Target, a DUF779 domain-containing protein from Bacteroidota (possibly a single domain of it): MIARVKMTEITANAVKQLQEKHGELFFFQSGGCCEGSQPLLYEKGSFYVGSRDVLLGNVNGCDYYMSPTEFKYWQYTELTIDAVPGVGVGGFSLESTIGLTFVTKSRLFTEEELVELNKLENSIAKI

Starting nanobody, numbered sequentially rather than by an antibody scheme: QVQLVESGGGLVQPGRSLRLSCAASGYSIEYLNLAWYRQAPGKQRELVASIFIGGTTNYADSVKGRFTISRDNGKNTVYLQMNSLKPEDTAVYYCNVRGTDYWGQGTQVTVSS

Predicted starting complex, target first:
């Protein structure tokens, strides 16, 4: 089954550790073309997801949301969430509490993959 | 998959202009966020300009007002028009699909009096 988002093993381990401490978590990627390209990890209820925000999928028990502007830019790429050592940007993203910063890397979907994604998303998501 | 080939670099005097081209194949640039990066000897690669899906552009402060990124979907090519060149613009210029590891080989720009 094709998916829009996945994560590395180091990220999955970090998310599991944070889920055990904080409960239900979700990712949100927001901002304009240059800022906010970084995924942020929040406790459910600590950040409001707008009605226009796009759900890309569920990865390791976390929903992954993206603002409409970011989705316009990234809808043709498979995103992989990776984790690097770092101080992070402070208290807005949970991985900073364990000395990590989440980043994304990506590859382009093939035409066949884009067709499959479109079929799946039209059959599931009704607006 | 997608391949990027830069061209148009060269040796020019300060104050002159160059236009770089990045020809893409294997994917339509209509569906790509494209960027120019540059790297001077001994320095880290830095973002110069981006053009996003839908046409939004962004520029590094050091090049605003002098450089213009544009695209021609019919030729599947992205351009960097570089005006009022300065010695500090000397670098290898790379085309990149923003956020990915798809890079061209680069083209050298040398601005020297």
């Amino acid at each position: 089954m094709i998916a829009r988002v996945k994560m590395t093993e180091i990220t999955a381990n970090a998310v599991k550790q944070l889920q055990e401490k904080h409960g239900e978590l979700f990712f949100f990627q927001s901002g304009g073309c240059c800022e906010g390209s970084q995924p942020l990890l929040y406790e459910k209820g600590s950040f409001y997801v707008g009605s226009r925000d796009v759900l890309l999928g569920n990865v390791n028990g976390c929903d992954y949301y993206m603002s409409p502007t970011e989705f316009k830019y990234w809808q043709y790429t498979e995103l992989t969430i990776d984790a690097v050592p770092g101080v992070g940007v402070g208290g807005f993203s949970l991985e900073s509490t364990i000395g990590l910063t989440f980043v994304t890397k990506s590859r382009l979907f093939t035409e066949e993959e884009l067709v499959e994604l479109n079929k799946l998303e039209n059959s599931i998501a009704k607006i | 998959q997608v391949q990027l080939v830069e061209s148009g670099g060269g040796l020019v005097q300060p104050g002159r202009s160059l236009r770089l081209s990045c020809a893409a194949s294997g994917y339509s640039i209509e569906y790509l966020n494209l960027a120019w990066y540059r790297q001077a000897p001994g320095k880290q690669r830095e973002l110069v300009a981006s053009i996003f899906i839908g046409g939004t552009t962004n520029y590094a402060d050091s090049v605003k007002g002098r450089f213009t990124i544009s695209r021609d979907n019919g030729k599947n090519t992205v351009y960097l028009q570089m005006n009022s060149l300065k010695p500090e613009d000397t670098a290898v210029y790379y085309c990149n699909v923003r956020g990915t590891d798809y890079w061209g080989q680069g083209t050298q720009v040398t601005v020297s009096s």

The site spans a target loop bearing C33 and C34, an aromatic patch at Y73, W74 and Y76, and a strand running from S106 to L108, followed by F109. The nanobody meets it with all three CDR loops and framework residue V2. All structures and binding effects described here are computed predictions, not measurements.

## Candidate 1

R98→Y, in CDR3, ranks far better than the starting design. The arginine only grazes target W74, whereas the tyrosine rests against it. A flat aromatic ring probably covers the indole better than a flexible, charged chain does. This becomes the working design.

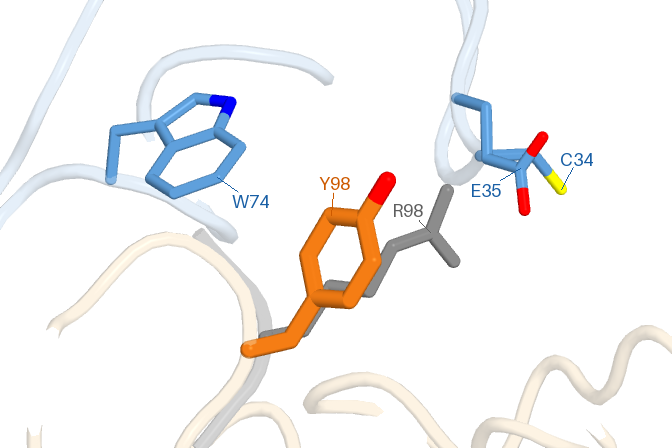
R98→Y near target C34, E35 and W74, with the old side chain gray, the new one orange and the target's residues blue. Throughout, dashed lines are the polar contacts of just the one model drawn; a bond that most other predictions lack is treated as absent in the text.

## Candidate 2

Y27→D, in CDR1, is predicted to be severely damaging. The tyrosine lies against target L108 and hydrogen-bonds to the backbone of F109. The variant cannot be placed reliably, plausibly because a short, charged aspartate neither covers the leucine nor reaches that backbone. Y27 stays.

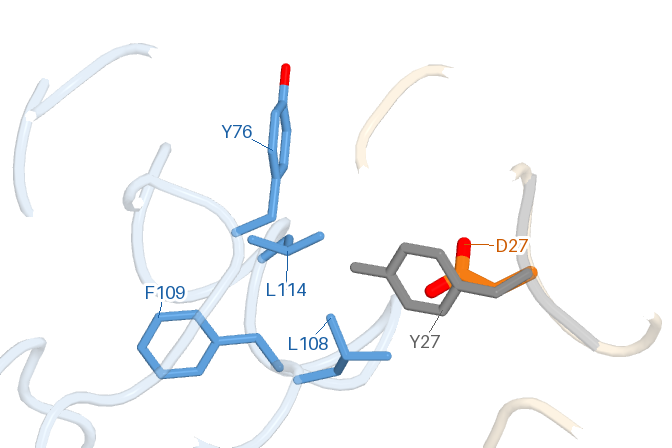
T​arget Y76, L108, F109 and L114 around Y27→D, overlaid on the earlier pose.

## Candidate 3

With T100→D in CDR3, predicted binding is much weaker, and the threonine is kept. It only brushes target S106 and R107, and the variant has no dependable pose. An acid near an arginine might look favorable, and these sparse contacts do not explain the loss.

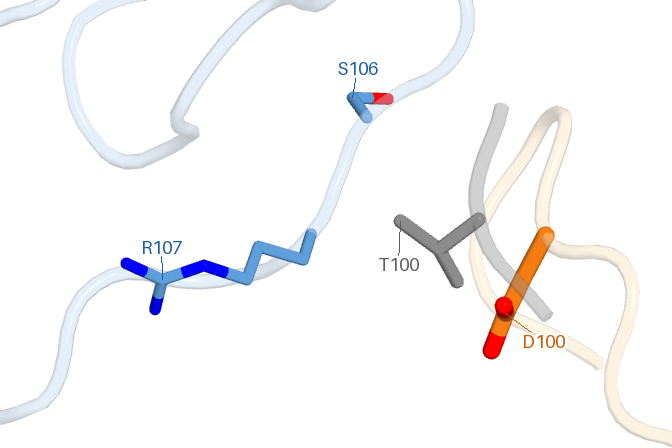
T100→D beside target S106 and R107, overlaid on the earlier pose.

## Candidate 4

G99→N, also in CDR3, ranks better and joins the working design. Glycine hydrogen-bonds to target S106 through its backbone alone. Asparagine keeps those bonds, leans on target W74, and adds hydrogen bonds to the side chains of T104 and S106 and the backbone of T104. Its amide can both donate and accept, which appears to suit this hydroxyl-bearing strand. Binder Y98 also gains contact with target C34.

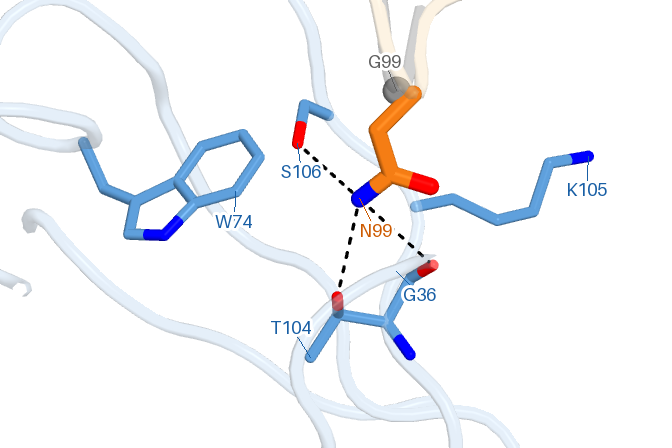
G99→N with target W74, T104, K105 and S106.

## Candidate 5

Together, I53→L in CDR2 and V97→T and N99→P in CDR3 rank far worse and are dropped. In the working design, I53 meets target Y73 and Y76, V97 skims L108, and N99 bonds to the strand. No trustworthy pose emerges. Proline lacks both the side-chain amide and a backbone NH, making it a likely contributor, but its effect is not isolated.

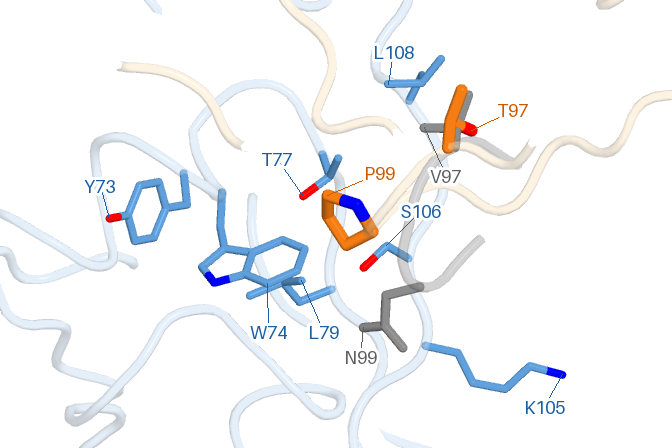
N99→P and V97→T near target W74, S106 and L108, overlaid on the earlier pose.

## Candidate 6

Y27→A, in CDR1, also ranks far below the working design. Alanine makes no lasting contact, giving up both target L108 and the bond to F109, and binder Y98 loses target C34. Since a neutral replacement fares badly as well as aspartate, the missing tyrosine is a likelier cause than charge alone. Y27 is retained.

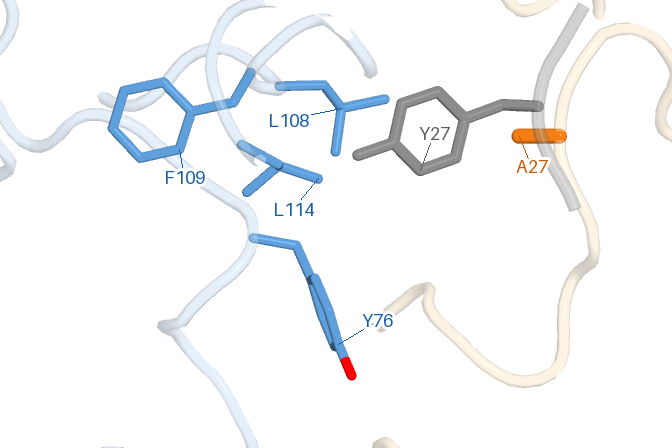
Y27→A with target Y76, L108, F109 and L114.

## Candidate 7

Predicted binding is far weaker with Y31→F and N33→S in CDR1 plus Y102→L in CDR3. Beforehand, binder Y31 touches target Y76, binder N33 hydrogen-bonds to the Y73 backbone, and binder Y102 lies over R107 and L108. The variant's placement is uncertain. Serine's shorter reach or the loss of the ring at 102 could be responsible. None is carried forward.

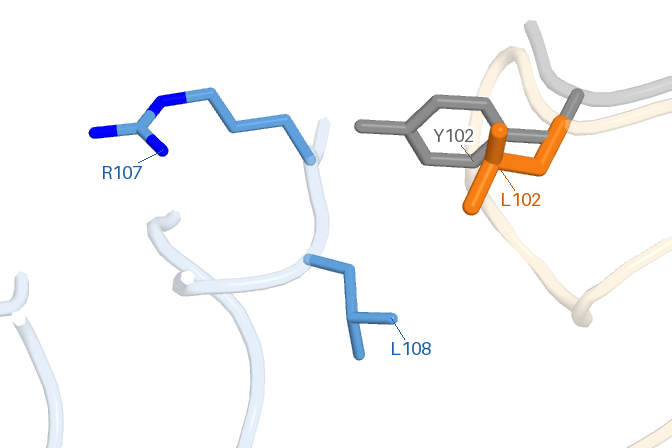
Y102→L beside target R107 and L108.

## Candidate 8

On its own, N33→L in CDR1 is predicted to be highly damaging, so the asparagine remains. Leucine is similar in size, but its side chain cannot hydrogen-bond to the backbone of target Y73. With no reliable pose for the variant, the result suggests that this polar contact helps seat the nanobody.

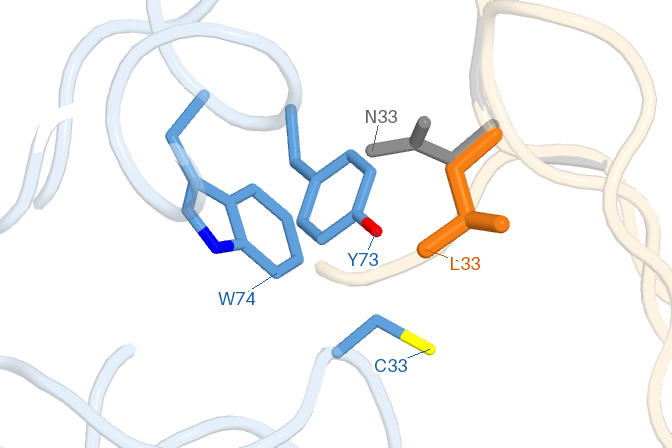
N33→L near target C33, Y73 and W74, overlaid on the earlier pose.

## Candidate 9

I29→V, in CDR1, is predicted to be tolerated, with essentially no difference in rank. Neither residue holds a steady contact with the target, so removing a methyl group probably matters little. The working design is unchanged.

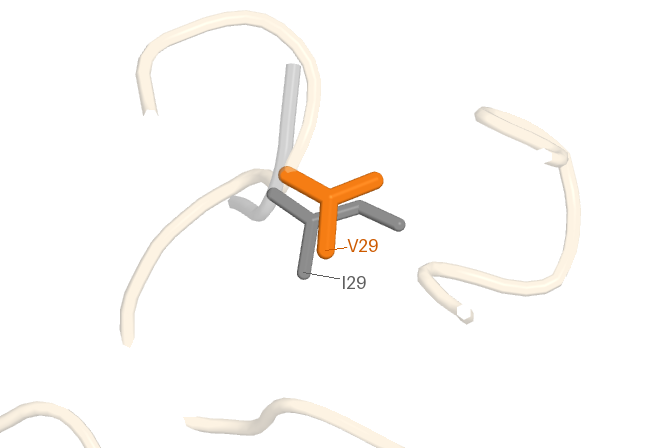
I29→V, with no target residue close enough to be drawn.

## Candidate 10

F52→G, in CDR2, ranks about level and is not adopted. Phenylalanine presses on target C33, Y73 and W74, while glycine scarcely reaches the first two. Elsewhere, binder N33, L47 and S50 gain contact with target C33, E35 and C34, respectively, while binder N58 loses C34 and binder N99 loses W74. Removing the ring seems to let the surfaces resettle, with gains offsetting losses.

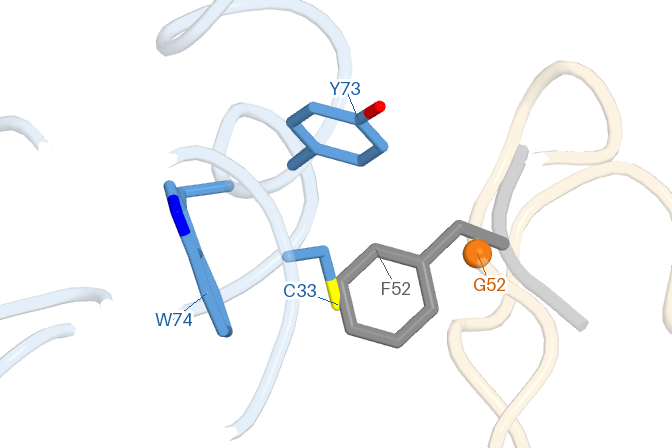
F52→G with target C33, Y73 and W74.

## Candidate 11

Predicted binding is about the same after N58→Q in CDR2. Asparagine sits against target C34, and the longer glutamine only grazes it, suggesting that this contact contributes little. The working design keeps N58.

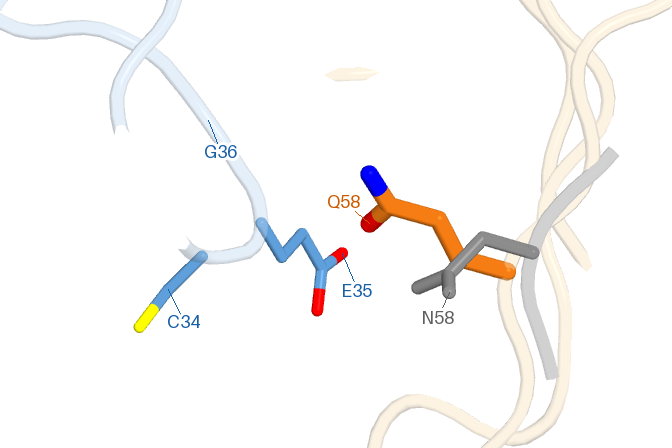
N58→Q near target C34, E35 and G36.

## Candidate 12

The combination of I29→V and Y31→L in CDR1 with F52→A in CDR2 is predicted to be advantageous, and all three enter the working design. V29 stays off the interface, and L31 preserves the contact with target Y76. A52 gives up target W74 but still meets C33 and Y73.

As with glycine at 52, binder N33, L47 and S50 gain target C33, E35 and C34, and binder N58 loses C34. This time binder N99 keeps W74. Alanine may permit the resettling while retaining some packing, although the gain cannot be assigned to one change.

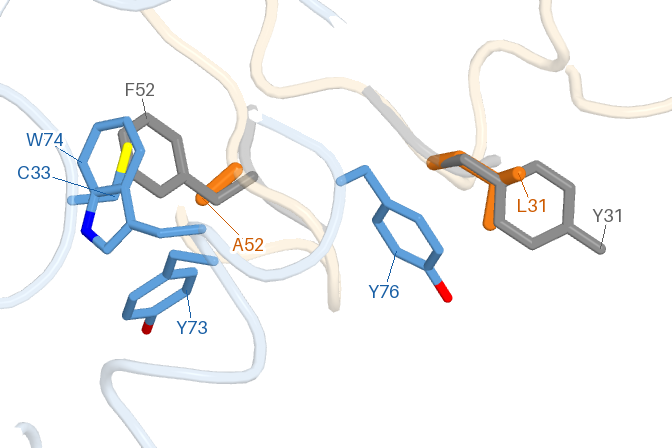
F52→A and Y31→L with target C33, Y73, W74 and Y76.

## Candidate 13

N33→M, in CDR1, ranks far worse and is set aside. The binder's asparagine now touches target C33 as well as bonding to the Y73 backbone. Methionine yields no credible pose and, like leucine, offers a nonpolar chain where a hydrogen bond appears to be needed.

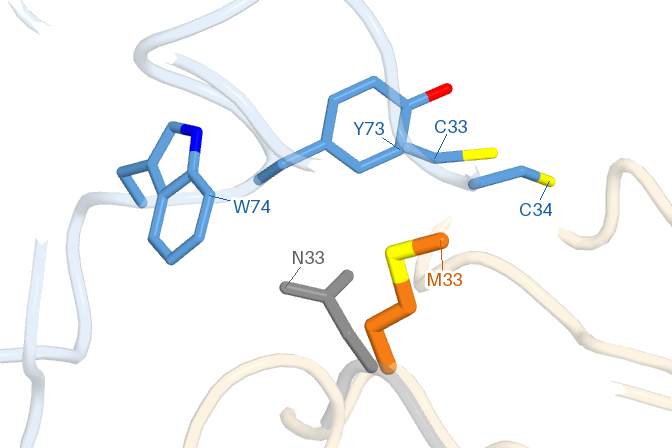
N33→M near target C33, C34, Y73 and W74.

## Candidate 14

Combining N33→Y in CDR1, T56→L in CDR2 and Y98→V in CDR3 makes predicted binding much weaker. Binder T56 only skims target Y73, but binder N33 bonds to its backbone, and Y98 contacts target C34 and W74 and bonds to the E35 backbone. The pose becomes unreliable. Either a bulky ring at 33 or a short valine at 98 could account for this, and all three are discarded.

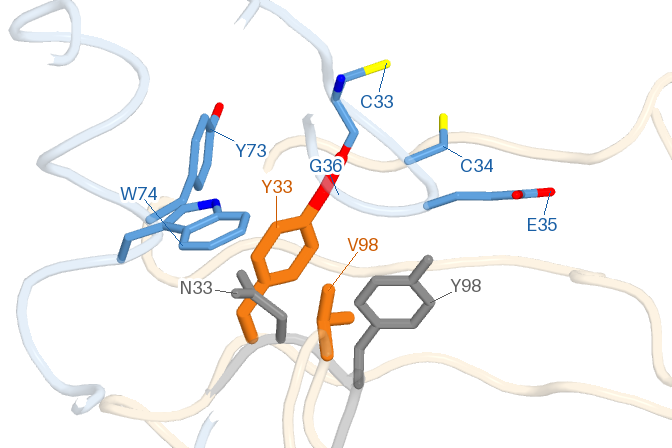
N33→Y and Y98→V with target C33, C34, E35, Y73 and W74.

## Candidate 15

A52→M in CDR2, with Y98→M and N99→L in CDR3, is predicted to be very damaging. The original residues contact target C33 and Y73, the C34–E35 loop and W74, and the T104–S106 strand. The variant has no settled placement. Its nonpolar side chains cannot reproduce the hydrogen bonds of the tyrosine and asparagine, a plausible but unisolated cause. The working design stands.

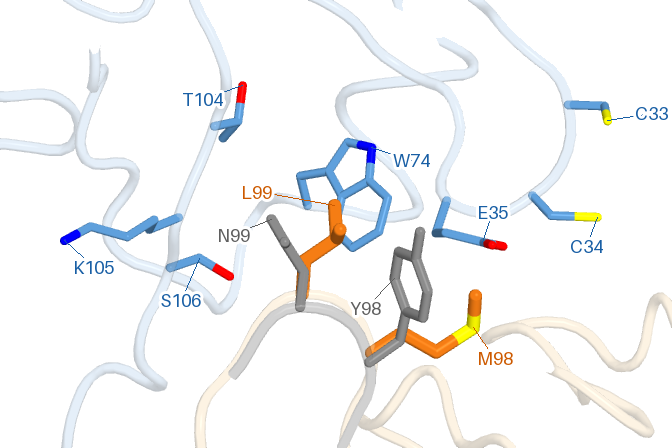
N99→L and Y98→M near target C34, E35, W74, T104 and S106.

## Candidate 16

For L32→E, in CDR1, the rank is far worse. The binder's leucine nestles against target L108, and the glutamate variant cannot be positioned with confidence. Burying a charge against this hydrophobic side chain is probably costly, and L32 stays.

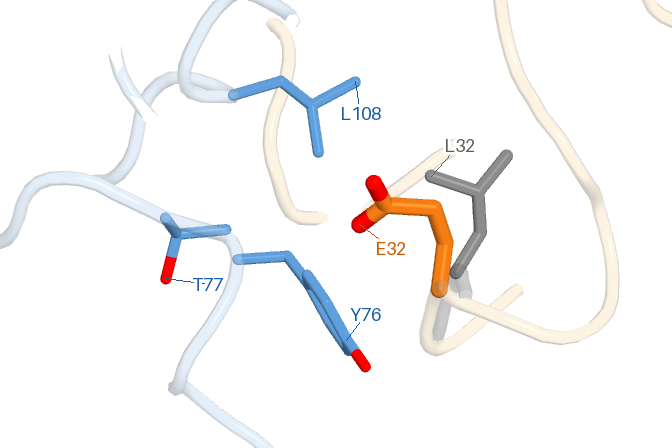
L32→E near target Y76, T77 and L108, overlaid on the earlier pose.

## Candidate 17

S50→R and A52→S in CDR2, together with Y102→V in CDR3, rank much worse and are not kept. Binder S50 and A52 fit against target C34, C33 and Y73, while Y102 covers R107 and L108 and bonds to the L108 backbone. No dependable pose results. Arginine may crowd the cysteine loop, or valine may leave the strand uncovered.

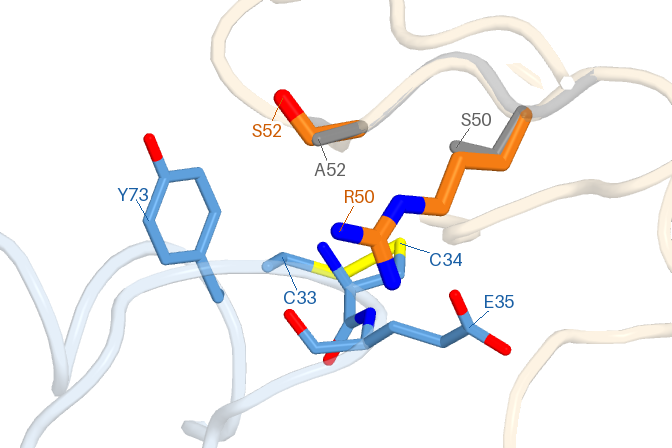
A52→S and S50→R with target C33, C34, E35 and Y73, overlaid on the earlier pose.

## Candidate 18

Predicted binding is far weaker with A52→W in CDR2 and T100→S and Y102→M in CDR3, so none is adopted. Tryptophan keeps target Y73 and trades C33 for W74, and binder N33, L47 and S50 lose their packing against the cysteine loop. S100 loosens the contact with target S106, and M102 fails to hold R107 or L108. The large ring seems to undo the resettling, but the CDR3 losses may matter as much.

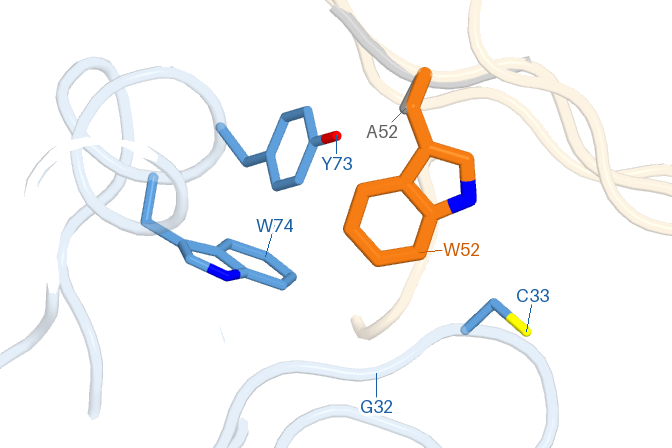
A52→W with target G32, C33, Y73 and W74.

## Candidate 19

The set L31→Y, I53→V and N99→G, one in each CDR, ranks far worse and is dropped. Y31 still meets target Y76, but V53 only grazes K72, Y73 and Y76, which isoleucine contacts fully. G99 retains backbone bonds to target S106 while losing W74 and T104, and binder Y102 loses R107. Reversing the earlier gain at 99 probably contributes, though the other changes may too.

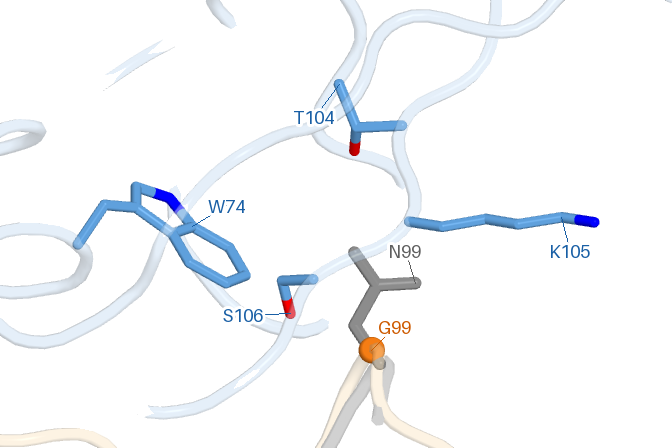
N99→G with target W74, T104, K105 and S106.

## Final design

Candidate 12 is the best overall, carrying I29→V, Y31→L, F52→A, R98→Y and G99→N. It ranks far better than the start, and its interface is predicted with confidence.

Final sequence: QVQLVESGGGLVQPGRSLRLSCAASGYSVELLNLAWYRQAPGKQRELVASIAIGGTTNYADSVKGRFTISRDNGKNTVYLQMNSLKPEDTAVYYCNVYNTDYWGQGTQVTVSS

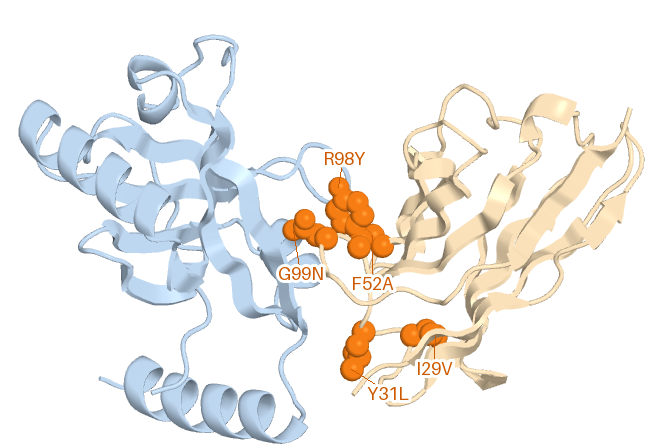
The whole final complex, with the target pale blue, the binder pale orange and side chains that differ from the start as orange spheres.

## What the target favors

The predictions favor hydrophobic cover for target L108, supplied by binder Y27 and L32 with support from V2, V97 and Y102. They also favor well-placed hydrogen bonds: tyrosine at binder 27 reaching the target F109 backbone, asparagine at 33 reaching the Y73 backbone, and asparagine at 99 engaging T104 and S106. Tyrosine at binder 98 both covers target W74 and bonds to the E35 backbone.

The evidence for alanine at binder 52, leucine at 31, isoleucine at 53 and tyrosine at 102 is less direct, because it comes from combined changes. A small residue at 52 appears to allow more contact with the target's cysteine loop, though glycine alone brings no gain. Binder positions 29 and 58 tolerate the conservative changes tried.

The predictions disfavor acidic residues at binder 27, 32 and 100, truncation of Y27, and nonpolar replacements for binder N33.